The target is a nuclear receptor domain-containing protein from Protostomia.

Target sequence: MDTSTSIRAETSSVATSVSVPSSTPGHKRPESLCRVCGDKASGKHYGVPSCDGCRGFFKRSIRRNLDYVCKENGTCIVDVTRRNQCQACRFKKCIDVNMKKDGKF

Starting minibinder sequence: QPEFELSEEAREDFLMLYNNVRNKIRRGEPREEIRRLVKSFKKDLGIPDPDIFVSRFKRVLERQLPPSEYPEADEVVRFVKSILEEDQQ

Predicted complex (target, then binder):
Amino acid sequence: MDTSTSIRAETSSVATSVSVPSSTPGHKRPESLCRVCGDKASGKHYGVPSCDGCRGFFKRSIRRNLDYVCKENGTCIVDVTRRNQCQACRFKKCIDVNMKKDGKF
Amino acid sequence: QPEFELSEEAREDFLMLYNNVRNKIRRGEPREEIRRLVKSFKKDLGIPDPDIFVSRFKRVLERQLPPSEYPEADEVVRFVKSILEEDQQ
């Protein structure tokens, strides 16, 4: 995979928002999946469809001003089964999909 | 005393604490900043007894981390334990 260094989510390098044009043409199905890990979304949280797990993870991360360092290359896969393997990449994904505390991030 | 009655979110919190305390120790951040972080996690996890908190922290790390991380995990657990012992003064 790729090599990436800074994963404090200072950048939005995962800018590919072409994400779901193939899902359904112009309808609302995409909001049923967590934008961070692809688990079933429990609703919109922090402006983004997300599961309870990623909602709580993001909430606690920002409340405490946490930062993370990836032990690899900043490109760990974040999906339902692997989201707990690298919290740095999970948090980066939260930022990359535009989760915001109150829309003012 | 089944240690794995913890929810997935609680296990994530313990890992989150580990990763962040480890990083703060590596960077030489002030002990007081680490103490604030530990107390915040302890409050959110709802485990007021420091001995129970440390015990669950240790068991989550033993279960979730690869053995190559055990020496560093042990260092972090001891650090957190020492912080919580200071709060009992």

All structures and binding changes described here are computational predictions, not experimental observations.

What happens when we mutate the binder's asparagine 19 to arginine? Asn19 sits on helix 1 and hydrogen-bonds to the target's Gln87. The variant is predicted to bind more weakly than the starting design, which remains the template, the design on which each new mutation is made. No reliable bound structure emerges, but a long, positive side chain may fit poorly where a short, neutral amide was.

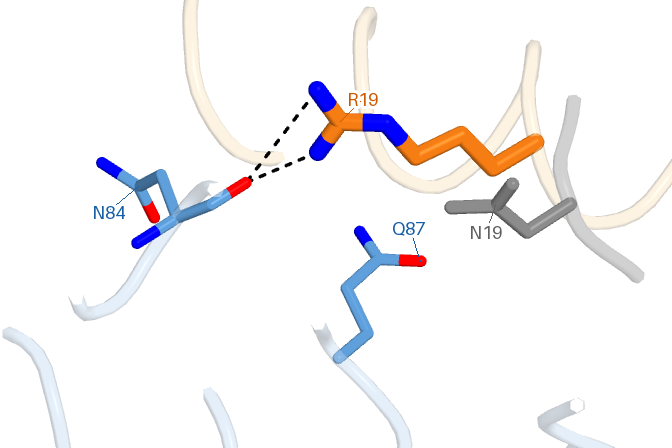
Asparagine 19 to arginine near the target's Asn84 and Gln87, with the old side chain in gray, the new one in orange and target residues in blue. Throughout, dashed lines are the polar contacts of just the one model drawn; the text follows the consensus of the predictions, so the two can differ.

On helix 2, the binder's Phe41 rests against the target's Arg64 and Leu66. What does changing phenylalanine 41 to aspartate do? Predicted affinity decreases, and the binder cannot be placed with confidence. Aspartate could in principle pair with the arginine, but that probably does not make up for losing the ring's nonpolar contact.

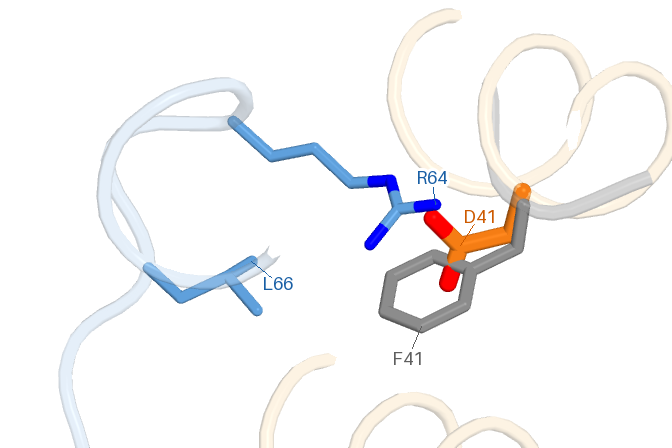
Phenylalanine 41 to aspartate, overlaid on the template's pose, with the target's Arg64 and Leu66.

How about glutamate 12 to aspartate, on helix 1? Glu12 forms salt bridges with the target's Arg60 and Arg90, lies against its Asn84 and has a backbone hydrogen bond with its Gln87. This mutation is predicted to diminish binding, and it leaves the bound arrangement uncertain. The charge is the same, so the likely issue is reach: one carbon shorter, aspartate may be unable to serve both arginines.

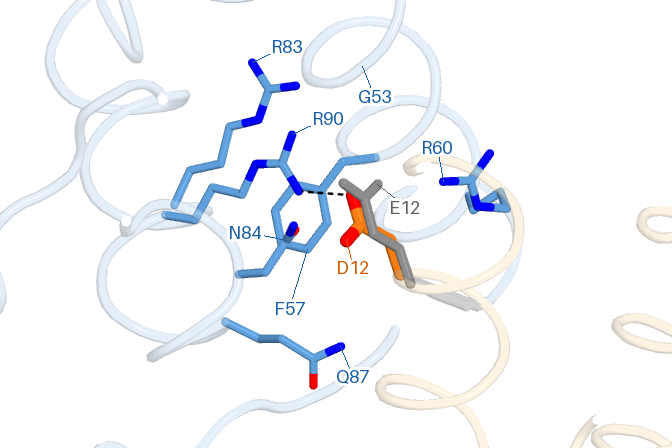
Glutamate 12 to aspartate among target residues including Arg60, Asn84, Gln87 and Arg90.

Farther along helix 1, Asn23 only grazes the target's strand of Asp67, Tyr68 and Val69. What would you expect from asparagine 23 to valine? Predicted affinity increases greatly, and this variant becomes the template. Val23 settles against the target's Val69, so the gain plausibly comes from trading an underused polar group for a hydrophobic contact.

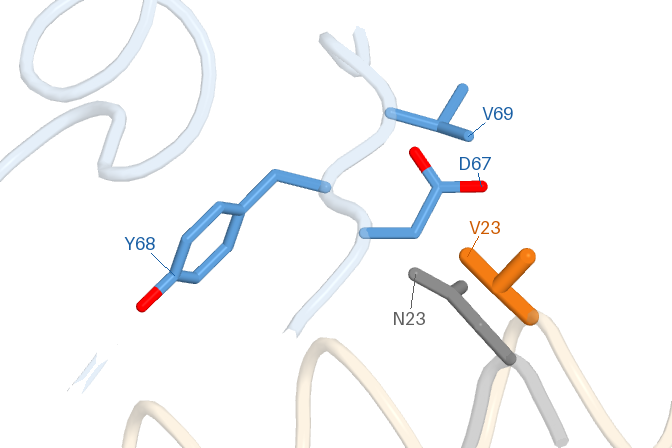
Asparagine 23 to valine beside the target's Asp67, Tyr68 and Val69.

In the new template, the binder's Asn19 hydrogen-bonds to both Lys71 and Gln87 of the target. How does asparagine 19 to threonine fare? It is predicted to bind much more weakly. Thr19 keeps the bond to Gln87 but not to Lys71, and the binder's Met16 loses its contact with the target's Tyr68 and its backbone hydrogen bond with Gln87. The shorter, branched side chain seems unable to span both partners and may shift the helix.

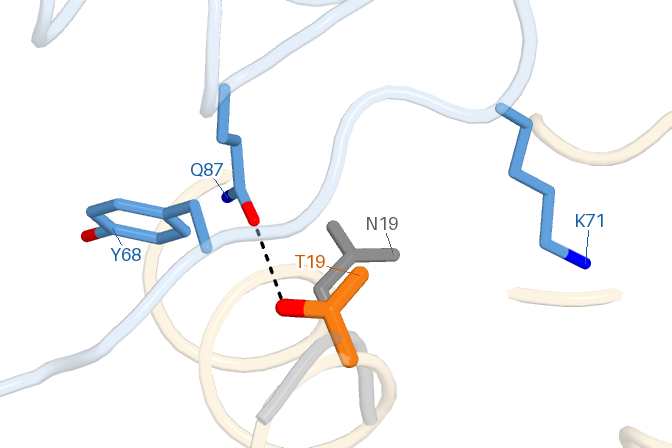
Asparagine 19 to threonine with the target's Tyr68, Lys71 and Gln87.

What follows from aspartate 13 to arginine? Asp13, on the binder's first helix, lies against the target's Arg60 and forms salt bridges with it and with Arg64. Predicted affinity decreases sharply, and no dependable complex is found. The reversed charge probably turns attraction to those two arginines into repulsion.

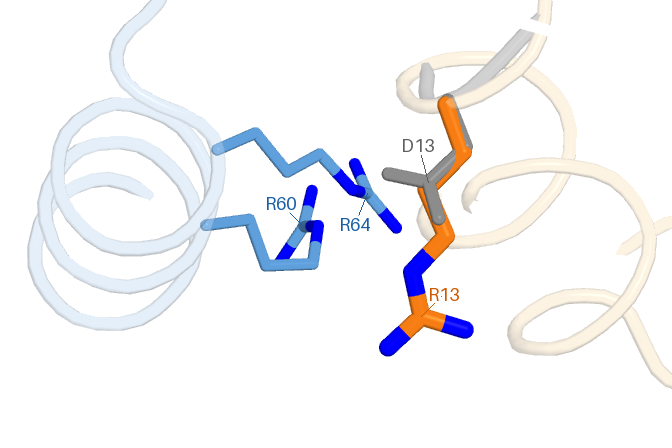
Aspartate 13 to arginine, superimposed on the template's pose, with the target's Arg60 and Arg64.

From helix 4, the binder's Glu69 leans on the target's Lys71 and forms a salt bridge with it. What is the effect of glutamate 69 to aspartate? Predicted affinity is essentially unchanged, and the template keeps glutamate. Asp69 retains the salt bridge, suggesting that charge matters more than length here. Elsewhere, the binder's Ser40 gains a hydrogen bond to the target's Arg64, while binder residues Asp13 and Met16 lose their respective contacts with Arg64 and Tyr68.

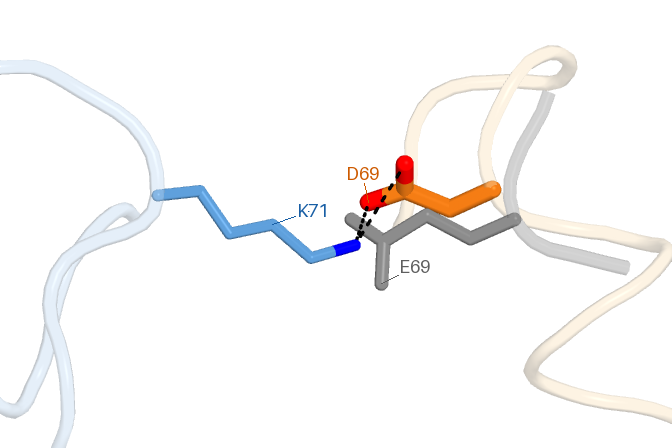
Glutamate 69 to aspartate next to the target's Lys71.

Met16, on helix 1, nestles among the target's Phe57, Arg60, Leu66 and Tyr68 and has a backbone hydrogen bond with its Gln87. What if we change methionine 16 to isoleucine? The mutation is predicted to diminish binding greatly, with no trustworthy placement of the binder. Both residues are hydrophobic, so shape is the likely difference: isoleucine branches near the backbone and lacks methionine's flexible reach.

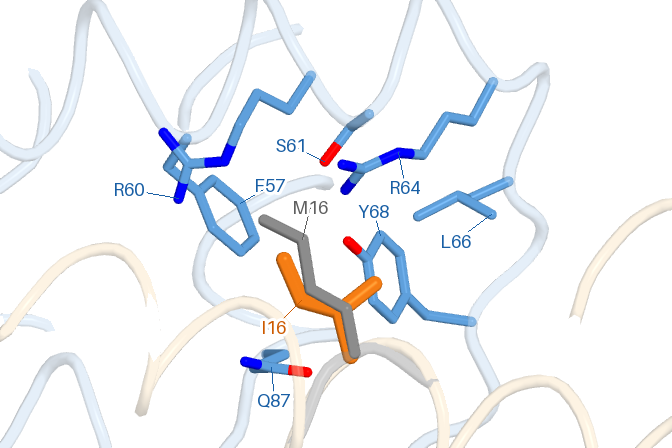
Methionine 16 to isoleucine, laid onto the template's pose, amid target residues including Phe57, Arg60, Leu66 and Tyr68.

How does the design respond to tyrosine 18 to tryptophan, at a helix 1 position that only brushes the target's Lys71? The variant is predicted to bind far more weakly. Trp18 makes no consistent contact with the target, and the contacts do not explain so large a loss.

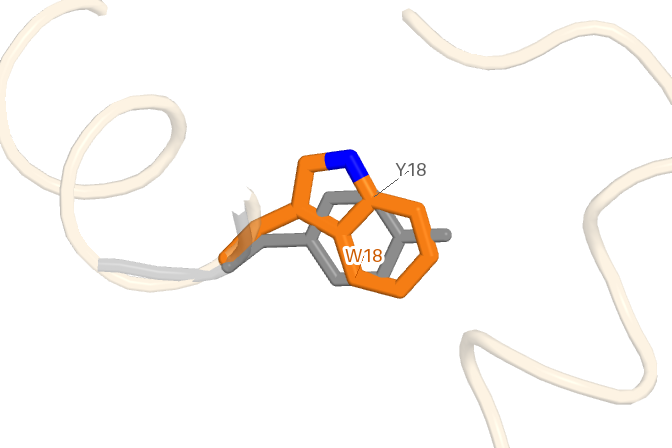
Tyrosine 18 to tryptophan, with the template laid onto the variant's pose and no target residue near enough to draw.

What about phenylalanine 41 to tryptophan, where the binder's ring lies against the target's Arg64 and Leu66? Predicted affinity decreases steeply, and the binding geometry becomes unclear. Being aromatic is apparently not enough, and the larger double ring may not fit the space that phenylalanine fills.

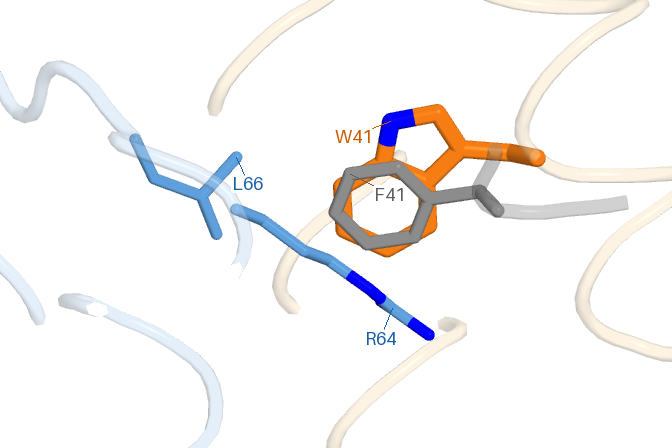
Phenylalanine 41 to tryptophan beside the target's Arg64 and Leu66.

And phenylalanine 41 to glutamate, facing the same two target residues? This variant is predicted to bind much more weakly, again without a convincing complex. Together, the substitutions suggest that this spot needs a nonpolar group of about phenylalanine's size, which neither acid supplies despite the nearby arginine.

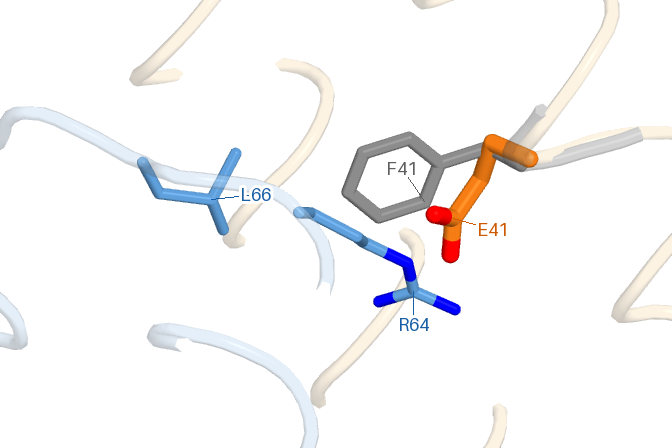
Phenylalanine 41 to glutamate, overlaid on the template's pose, with the target's Arg64 and Leu66.

What comes of asparagine 19 to aspartate, which replaces the amide bonded to the target's Lys71 and Gln87 with an acid of similar shape? It is predicted to diminish binding severely. Asp19 forms a salt bridge with Lys71 but lets go of Gln87, and the binder's Glu12 and Met16 lose their backbone hydrogen bonds with Gln87 as well. Asparagine can both donate and accept hydrogen bonds, which may be why it holds two partners where aspartate holds one.

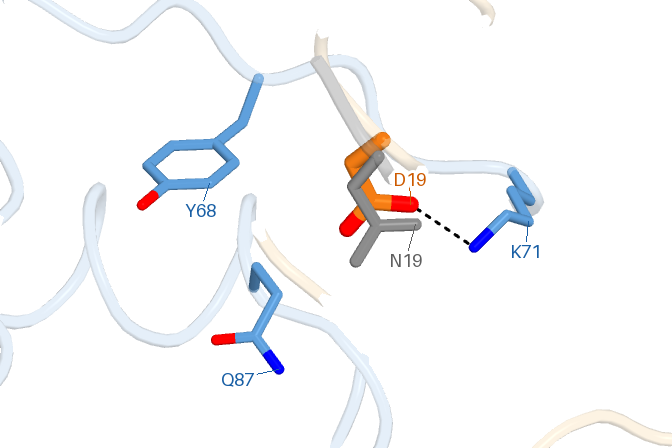
Asparagine 19 to aspartate with the target's Tyr68, Lys71 and Gln87.

How does methionine 16 to tyrosine play out in the patch formed by the target's Phe57, Arg60, Leu66 and Tyr68? Predicted affinity decreases greatly, and the binder's position is poorly defined. A rigid ring with a polar tip probably cannot adapt to this surface. As with isoleucine, the result points to a need for a slender, flexible side chain.

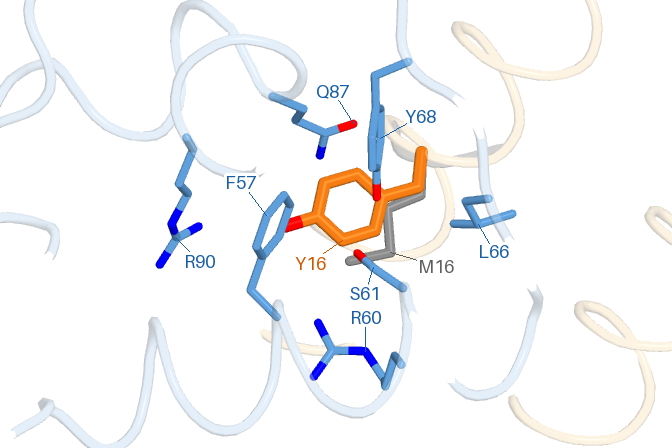
Methionine 16 to tyrosine, superimposed on the template's pose, with target residues including Phe57, Arg60, Leu66 and Tyr68.

What happens with glutamate 69 to threonine, at the binder position that touches and pairs with the target's Lys71? The variant is predicted to bind far more weakly. Thr69 has no lasting contact with the target. Since aspartate is tolerated here, the missing negative charge is the likely cause.

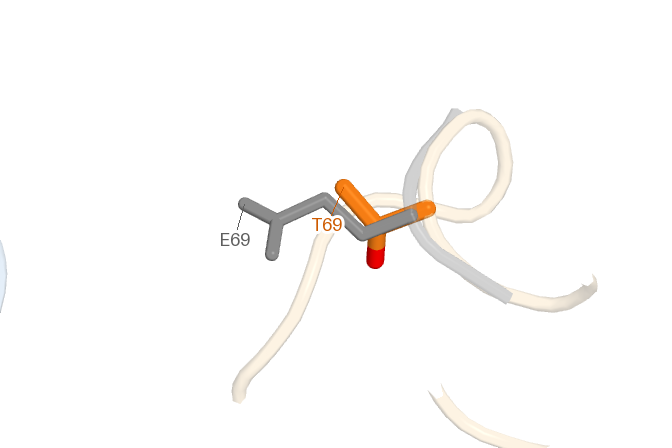
Glutamate 69 to threonine, with the template laid onto the variant's pose and no target residue within drawing range.

On helix 2, the binder's Ser40 makes only glancing contact with the target's Arg64. What does serine 40 to methionine bring? It is predicted to boost binding, and Met40 joins Val23 in the template. The methionine lies against Arg64, probably covering the nonpolar part of its side chain. That appears to outweigh two losses: the binder's Asp13 no longer presses against the target's Arg60, though their salt bridge remains, and the binder's Asp44 gives up a salt bridge with the target's Arg63.

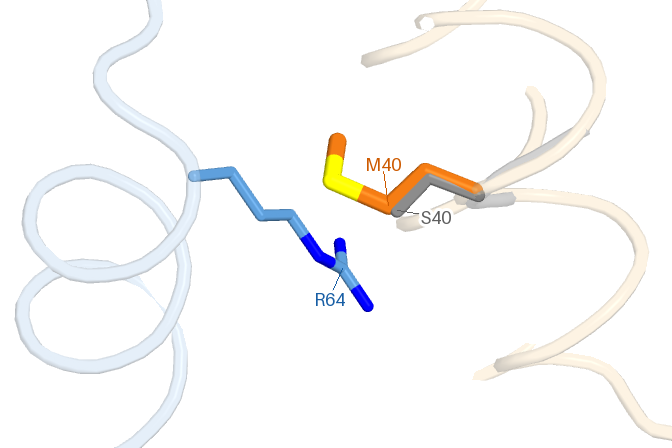
Serine 40 to methionine beside the target's Arg64, with the previous template laid onto the variant's pose.

What do you expect from valine 76 to isoleucine, at a helix 4 position with no regular target contact? Predicted affinity stays about the same, and the template keeps valine. Ile76 does not engage the target either, and the binder presumably accommodates the extra carbon without disturbing the interface.

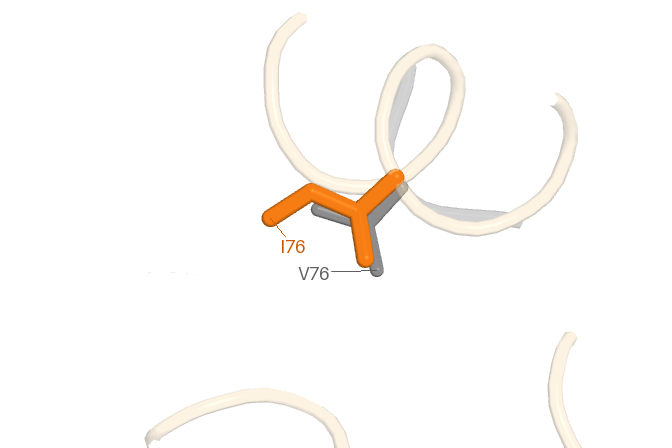
Valine 76 to isoleucine, with no target residue close enough to show.

The best design overall carries asparagine 23 to valine and serine 40 to methionine. It is predicted to bind far more tightly than the starting design, and its interface is modelled with confidence.

Final sequence: QPEFELSEEAREDFLMLYNNVRVKIRRGEPREEIRRLVKMFKKDLGIPDPDIFVSRFKRVLERQLPPSEYPEADEVVRFVKSILEEDQQ

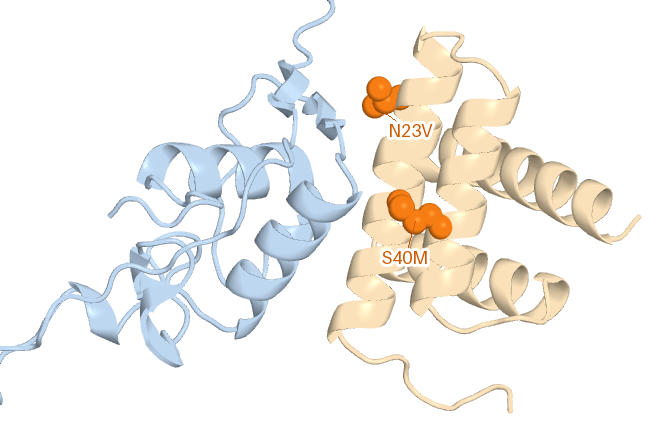
The whole final complex, with the target in pale blue, the binder in pale orange and the mutated side chains, Val23 and Met40, as orange spheres.

Against this target, the predictions favor closely fitted nonpolar side chains on the binder's first two helices. These are a flexible methionine at 16 for the patch around the target's Phe57, Leu66 and Tyr68, a phenylalanine at 41 for its Arg64 and Leu66, a valine at 23 for its Val69 and a methionine at 40 for its Arg64. Both predicted gains come from placing a hydrophobic residue where a small polar one scarcely reached the target.

Around these, the predictions favor acids facing the target's positive charges. Binder position 12 does better with glutamate's length for Arg60 and Arg90, position 13 suits aspartate for Arg60 and Arg64, and position 69 accepts either acid for Lys71. Position 19 prefers a neutral asparagine linking the target's Lys71 and Gln87. The changes the predictions disfavor in the binder are a shorter acid at 12, a positive charge at 13, isoleucine or tyrosine at 16, tryptophan at 18, arginine, threonine or aspartate at 19, an acid or a larger ring at 41, and an uncharged threonine at 69.